# Side-chain swaps in a minibinder against a DUF4258 protein

The target is a DUF4258 domain-containing protein from Propionibacteriales, and the sequence here may be one domain of it.

Target sequence: MGPAIYLGLVIADPSVVAKLHEKHTITLEQVREAIQWPAKARTAEETHPEHGWRVVAIGTAACGDTVLATLLPVPTWAGTAADTWVVLTARWVR

The starting minibinder has 83 residues: GHLNQVPNSLFKVSLDGKELTVKSAFEDKDKNELIIKVKKLNPSSSHYVNLEVGGKTLRLRATFDLKKKTIRISVADIERAMQ

In silico complex, binder last:
């Protein structure tokens, strides 16, 4: 059993926000509704052979639809709050 | 190794007063190093880079690999400079 994943703050770069909107018709707010605390997202760890450890989260946005997001932890040495995660990508799951 | 990806947007790196274009970045947990792969890395006599992170600009000792176009920085040094 690994340590619990706590999605305390979910952030994204403006370019990722734009891509999510244009390609996937999803906003960062909808991602946060689905997976950022106090949402009860399900999480899984995965290790990409070239890019390393990441987290996949699945949860339900306020509209009732399911969001799947891929996340990287933000290292604490970067001056951010603990349990901060950056969205790499997200999409609706139907 | 145990390489964990670091989002490129979290920092900027400069060498000899010029910002470098970051292709990817990883934290090597075994060596406690930040590894930055850049698009172009020219030879330099400097042993230091400027790392912009968390609202601060840090001058940090770095190891360069011109063949791999990588820059390695001690995470311990980053942590000390961020204090």
């Amino acid at each position: 059993m690994g340590p619990a994943i706590y999605l305390g703050l979910v952030i994204a770069d403006p370019s990722v926000v734009a891509k999510l909107h244009e390609k996937h018709t999803i906003t960062l707010e909808q991602v946060r509704e689905a997976i950022q605390w106090p949402a009860k997202a399900r999480t899984a760890e995965e290790t990409h052979p070239e890019h390393g450890w990441r987290v996949v989260a699945i949860g339900t946005a306020a509209c009732g639809d399911t969001v799947l997001a891929t996340l990287l932890p933000v290292p604490t040495w970067a001056g951010t709050a603990a349990d901060t995660w950056v969205v790499l990508t997200a999409r609706w799951v139907r | 190794g145990h390489l964990n990806q670091v989002p490129n947007s979290l920092f900027k790196v400069s060498l000899d007063g010029k910002e470098l274009t970051v292709k990817s970045a990883f934290e090597d947990k075994d060596k406690n190093e930040l590894i930055i792969k850049v698009k172009k890395l020219n030879p330099s006599s400097s042993h230091y880079v400027n790392l912009e992170v968390g609202g601060k600009t840090l001058r940090l000792r770095a190891t360069f690999d011109l063949k791999k176009k990588t820059i390695r920085i001690s995470v311990a040094d980053i942590e000390r400079a961020m204090q």

The site spans the target's loop residues Asp13, His51, Val74 and Pro75, strand residues Arg54, Leu72 and Val86, and helical Trp77 and Ala78. Every structure and effect described here is computed rather than measured. Each mutant is built on the baseline, the best design so far, and compared with it. All swaps are in the binder.

## Gln5 to Asn, Ser9 to Lys, Phe26 to Trp

With asparagine in place of Gln5, lysine in place of Ser9 and tryptophan in place of Phe26, predicted affinity declines. Gln5, in the first strand, pairs backbone to backbone with target His51, rests against His51 and Leu72, and hydrogen-bonds to Arg54. The shorter asparagine still bonds to the His51 backbone and touches Leu72, but misses Arg54. Lys9 trades a hydrogen bond to target Asp13 for one to Ser15, and Trp26 loses phenylalanine's contact with His51. Any of these losses could contribute, and the baseline stays.

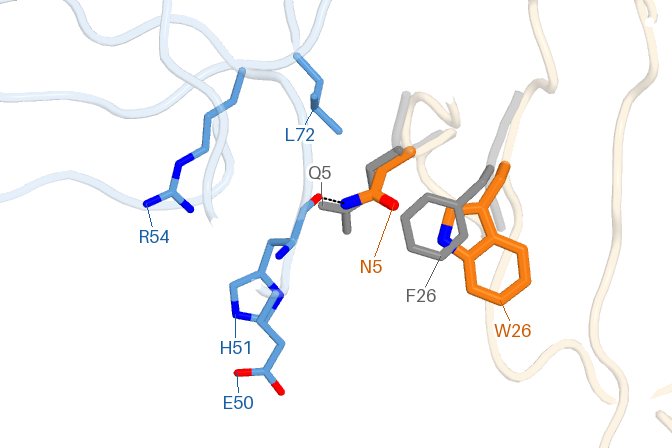
Asn5 and Trp26 near target Glu50, His51, Arg54 and Leu72, with old side chains gray, new ones orange and target residues blue. The close-ups each come from a single predicted structure, whose polar contacts are dashed; a bond that most other predictions lack is treated as absent in the text.

## Pro7 to Trp, Ser9 to Val, Val53 to Gln

The mutant with tryptophan in place of Pro7, valine in place of Ser9 and glutamine in place of Val53 is predicted to bind far less avidly than the baseline. It has no reliable modelled position on the target. In the baseline, loop residue Pro7 lies against target Leu72 and Val86, Ser9 bonds to Asp13, and strand residue Val53 meets Trp77 and Ala78. Added bulk, a lost hydroxyl and a polar amide at a nonpolar contact are all plausible causes.

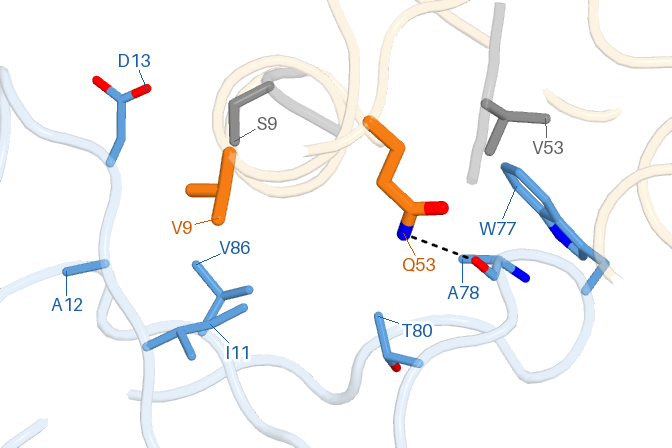
Val9 and Gln53 with target residues including Asp13, Trp77, Ala78 and Val86.

## Glu79 to Gln

With glutamine in place of Glu79, predicted binding stays put. Both side chains only graze target Trp77 from the binder's helix, so the negative charge seems to matter little here. The baseline keeps Glu79.

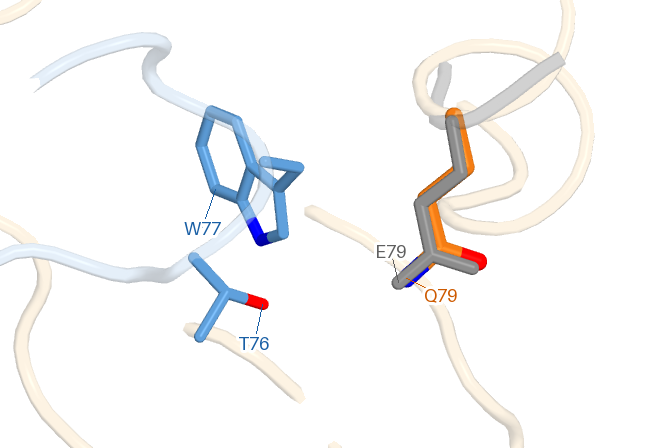
Glutamine in place of Glu79, beside target Thr76 and Trp77.

## Gly54 to Ala, Val75 to Leu, Ile78 to Pro

After putting alanine in place of Gly54, leucine in place of Val75 and proline in place of Ile78, modelled binding is greatly reduced. No dependable complex emerges. In the baseline, loop residue Gly54 brushes target Ala78, while Val75 and Ile78 press on Trp77 from the helix. Proline lacks the backbone NH that a helix needs, which makes it a suspect, though not an isolated one.

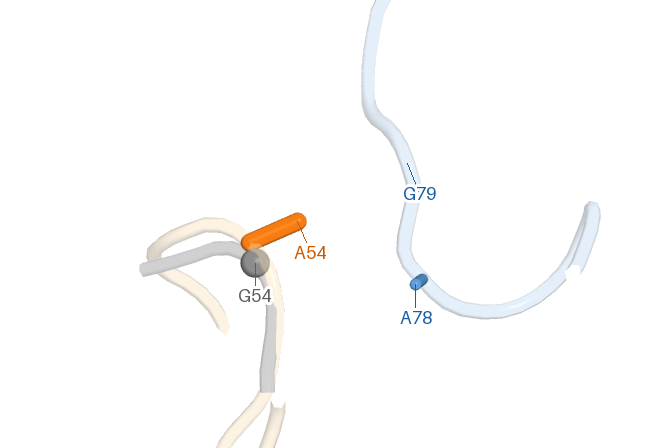
Alanine in place of Gly54, near target Ala78 and Gly79.

## Ser9 to His, Ile78 to Met

The binder receives histidine in place of Ser9 and methionine in place of Ile78, and the predicted outcome is an improvement. His9 gives up serine's hydrogen bond to target Asp13, but its ring lies against both Asp13 and Val86. Met78 keeps isoleucine's contact with Trp77. Elsewhere, binder Asn4 gains a hydrogen bond to the backbone of target Trp53, while binder Glu27 and Val75 loosen from Trp77. Broader coverage at position 9 may help, though the credit cannot be divided. Both swaps enter the baseline.

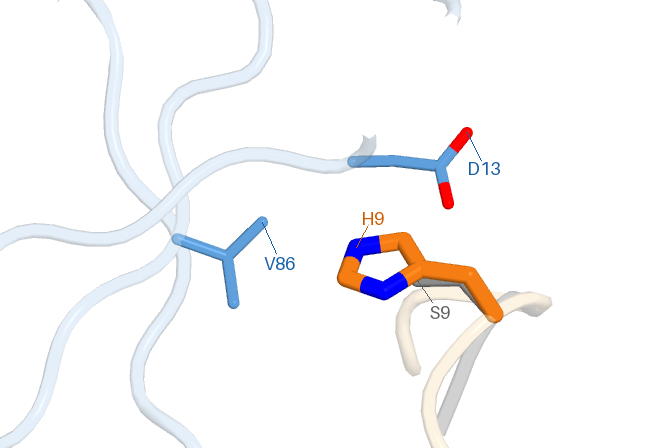
Histidine in place of Ser9, with target Asp13 and Val86.

## Leu34 to Met

Given methionine in place of Leu34, predicted binding drops steeply. Both residues reach target Trp77 from the binder's fourth strand, so the contacts do not explain the drop. Leucine's branched shape may fit better than the more flexible methionine, and Leu34 stays.

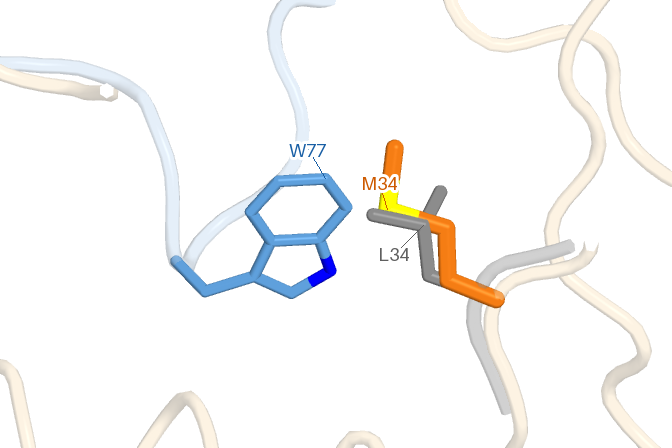
Methionine in place of Leu34, beside target Trp77.

## Pro7 to Lys, His9 to Trp, Glu79 to Arg

For the mutant with lysine in place of Pro7, tryptophan in place of His9 and arginine in place of Glu79, computed affinity declines sharply. Its placement is too uncertain to read contacts from. Baseline residues Pro7 and His9 both touch target Val86, so a charged chain and a larger ring might crowd that spot. The charge reversal near target Thr76 and Trp77 may also contribute.

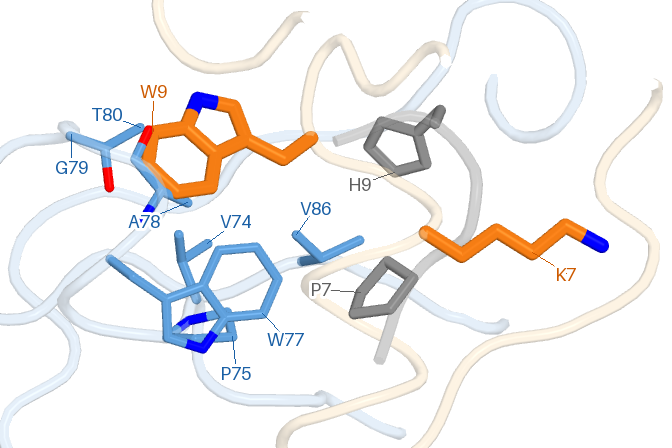
Lys7 and Trp9 laid onto the baseline's pose, with target residues including Val74, Trp77 and Val86.

## Pro7 to His, Phe26 to Met, Glu79 to Lys

With histidine in place of Pro7, methionine in place of Phe26 and lysine in place of Glu79, the binder is predicted to bind less avidly than the baseline. His7 keeps target Val86 but leaves Leu72 and hydrogen-bonds to Asp13. Binder His9 also bonds to Asp13 and comes off Val86. Met26 still meets target His51, and Lys79 settles against Trp77. The new polar bonds may be a poor exchange for nonpolar packing, and none of these swaps is kept.

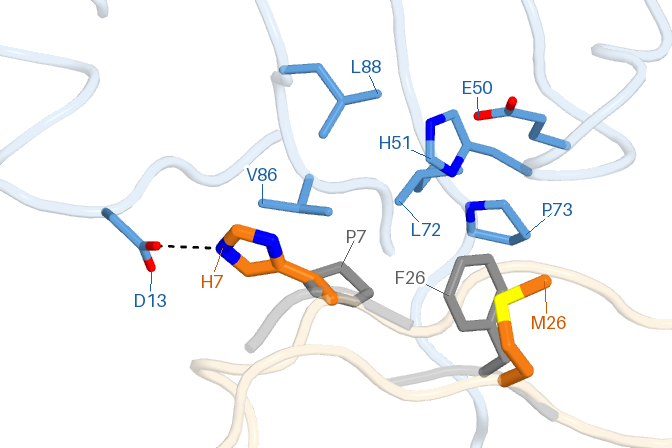
His7 and Met26 with target residues including Asp13, His51, Leu72 and Val86.

## Val6 to Ile

With isoleucine in place of Val6, predicted binding goes far down. Either side chain sits against target Pro75 and Trp77, so the contacts offer no explanation. One inference is that this loop position has no room for an extra methyl group. Val6 remains.

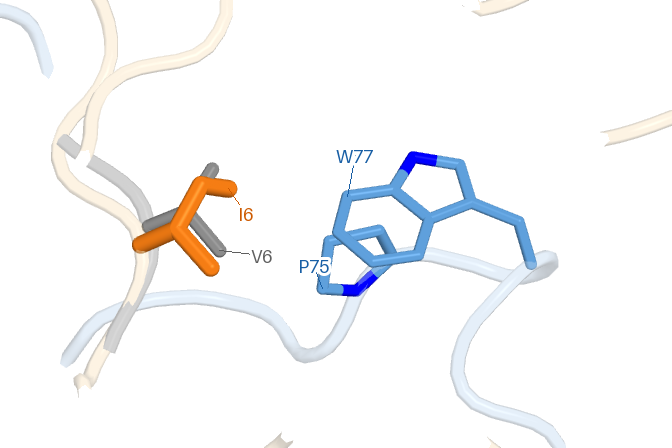
Isoleucine in place of Val6, with target Pro75 and Trp77.

## Leu10 to Gln, Val75 to Arg

Glutamine in place of Leu10 and arginine in place of Val75 leave modelled binding much reduced. The mutant finds no convincing pose. In the baseline, loop residue Leu10 covers target Val74, and Val75 lies at the edge of Trp77. Both swaps put polar groups beside nonpolar surface, where shedding water is probably costly.

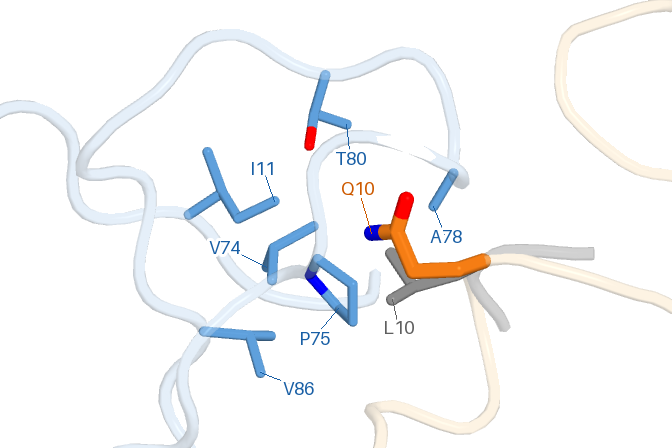
Glutamine in place of Leu10, with target residues including Ile11, Val74 and Val86.

## Gln5 to Ile, Pro7 to Leu

The next mutant has isoleucine in place of Gln5 and leucine in place of Pro7, and the predicted result is a large decline. It cannot be placed with confidence. Baseline Gln5 joins target His51 and Leu72, and Pro7 meets Leu72 and Val86. Although both replacements are hydrophobic, isoleucine branches near the backbone and leucine is bulkier than proline, so shape may be the obstacle.

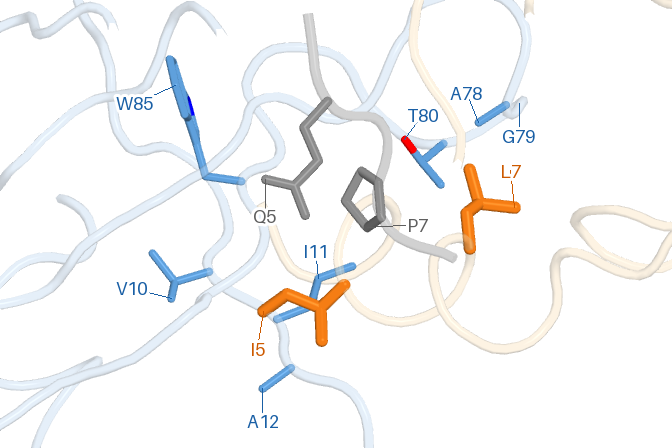
Ile5 and Leu7 laid onto the baseline's pose, with target residues including Ile11, Ala78 and Trp85.

## Val6 to Ile, Glu27 to Arg

Given isoleucine in place of Val6 and arginine in place of Glu27, expected binding drops heavily. No trustworthy pose remains. Baseline Val6 rests on target Pro75 and Trp77, which Glu27 only skims. Ile6 already carries a large predicted penalty alone, so this mutant says little about arginine.

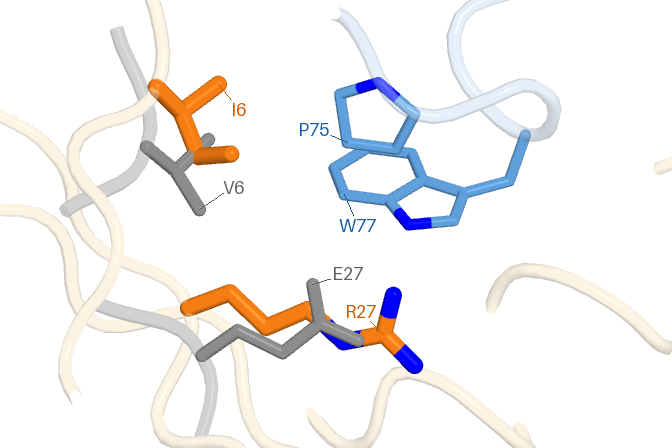
Ile6 and Arg27 with target Pro75 and Trp77.

## His9 to Phe

With phenylalanine in place of His9, predicted affinity improves. The new ring keeps histidine's contacts with target Asp13 and Val86 and extends to Ile11 and Ala12. Because this swap is made alone, the gain belongs to it, probably because a nonpolar ring of this size covers the mostly nonpolar patch more fully. Phe9 joins the baseline.

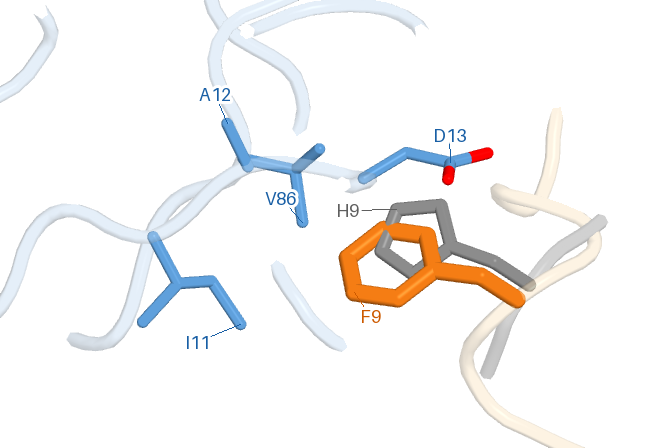
Phenylalanine in place of His9, with target Ile11, Ala12, Asp13 and Val86.

## Leu3 to Lys, Leu34 to Ile, Glu79 to Gln

The mutant with lysine in place of Leu3, isoleucine in place of Leu34 and glutamine in place of Glu79 is expected to bind much less avidly than the baseline. Positions 3 and 79 stay peripheral, and Ile34 still touches target Trp77. Binder Glu27 regains its hydrogen bond to Trp77, but Asn4 loses its bond to the Trp53 backbone. Gln79 is about neutral in the starting design, so suspicion falls on the other swaps, especially given the result with Met34. The baseline is unchanged.

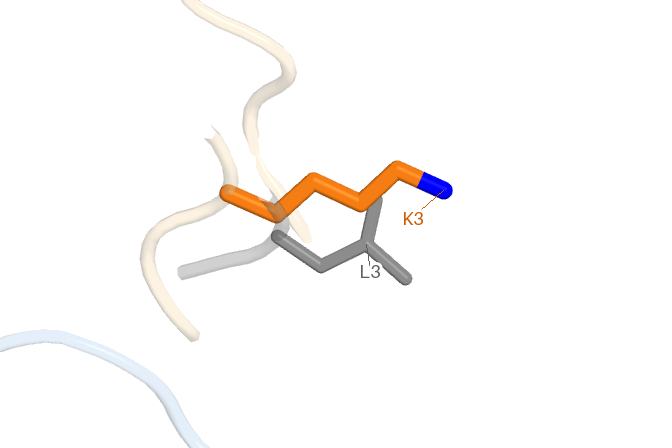
Lysine in place of Leu3, with no target residue close enough to be drawn.

## Glu27 to Leu

With leucine in place of Glu27, predicted binding goes down sharply. Leucine, in the third strand, packs against target Trp77, which glutamate only skims in this baseline. Binder Glu79 also closes on Trp77, while Val6 loses target Pro75. The added nonpolar contact may disturb its neighbours' fit, and leucine cannot accept a hydrogen bond from the indole NH. Glu27 is retained.

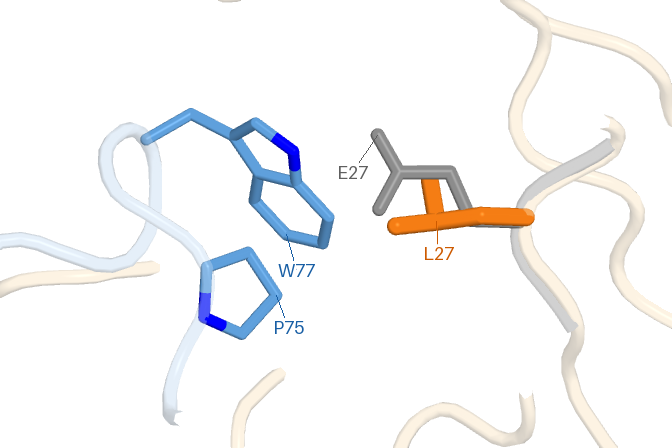
Leucine in place of Glu27, with target Pro75 and Trp77.

## Pro7 to Ala, Asn8 to Thr, Met82 to Arg

After putting alanine in place of Pro7, threonine in place of Asn8 and arginine in place of Met82, modelled binding is improved. Ala7 keeps target Val86 and gives up Leu72, while position 8 makes no consistent contact before or after. Arg82, on the helix, lies against target Trp77, which methionine only brushes, and binder Glu27 again hydrogen-bonds to Trp77. Arginine's flat, charged end generally suits aromatic rings, but no swap is isolated here. All three enter the baseline.

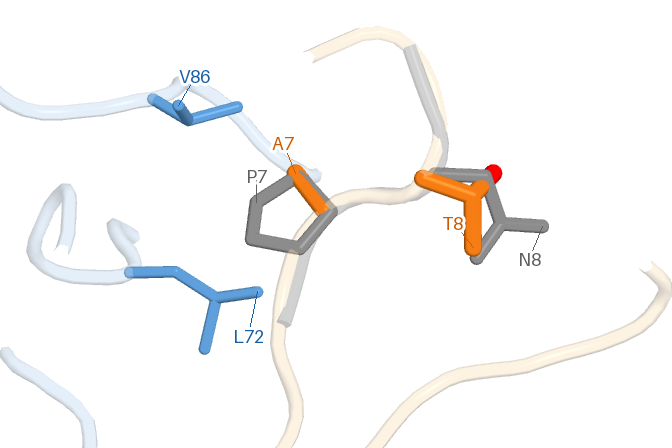
Ala7 and Thr8 with target Leu72 and Val86.

## Gln5 to His, Arg82 to Met

The binder takes histidine in place of Gln5 and methionine in place of Arg82, and the predicted outcome is a decline. His5 keeps the backbone pairing with target His51, adds a hydrogen bond to it and still touches Leu72, but loses Arg54. Binder Phe26 comes off His51, and Met82 only grazes target Trp77 and Gly79. Either swap could be responsible, so Gln5 and Arg82 stay.

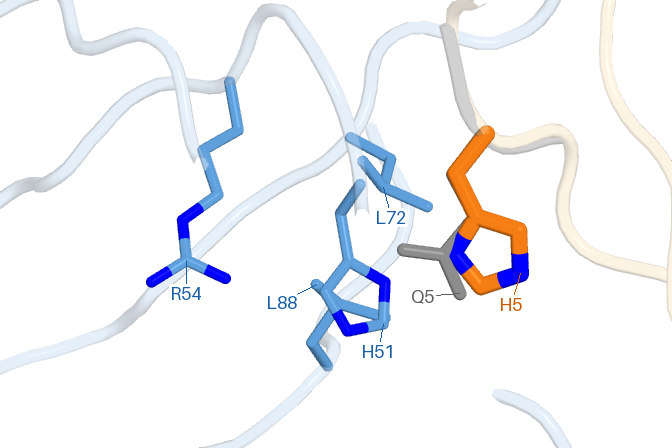
Histidine in place of Gln5, with target His51, Arg54, Leu72 and Leu88.

## The best design

The best design differs from the start by Ala7, Thr8, Phe9, Met78 and Arg82. It is predicted to bind far better, with a confidently modelled interface.

Final sequence: GHLNQVATFLFKVSLDGKELTVKSAFEDKDKNELIIKVKKLNPSSSHYVNLEVGGKTLRLRATFDLKKKTIRISVADMERARQ

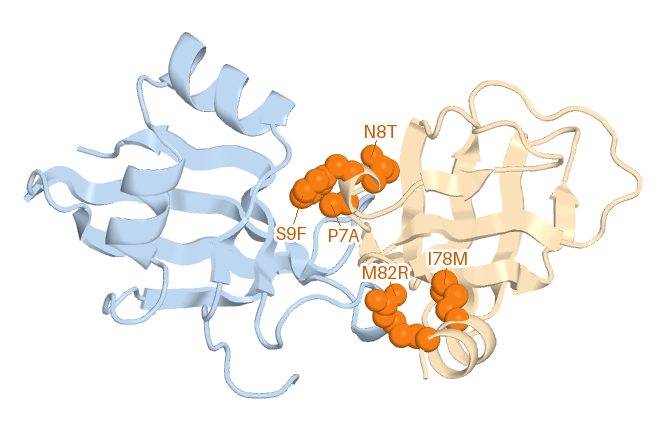
The final complex, with the target pale blue, the binder pale orange and side chains that differ from the start as orange spheres.

## What this target wants from a binder

The predictions favor a closely fitted surround for target Trp77. Binder Val6, Phe11, Leu34, Val53, Val75 and Met78 supply nonpolar contact, Arg82 lies alongside, and Glu27 supplies a hydrogen bond. Nearby, binder Gly54 pairs through its backbone with target Ala78, and Glu79 bonds to Thr76.

Over target Ile11, Ala12, Asp13 and Val86, the predictions favor phenylalanine at binder position 9. The best design flanks it with a small residue at 7 and with Leu10, which covers target Val74. At target His51, it keeps binder Phe26 and the backbone pairing of Gln5, whose long polar side chain can reach Arg54, while Asn4 bonds to the Trp53 backbone.

The clearest swaps to avoid are isoleucine at 6, methionine at 34 and leucine at 27, each predicted to weaken binding greatly despite touching target Trp77. Larger residues at 7, replacements for Gln5 or Phe26, polar residues at 10, 53 or 75, and proline in the helix also look unfavorable, though they appear only in combined swaps.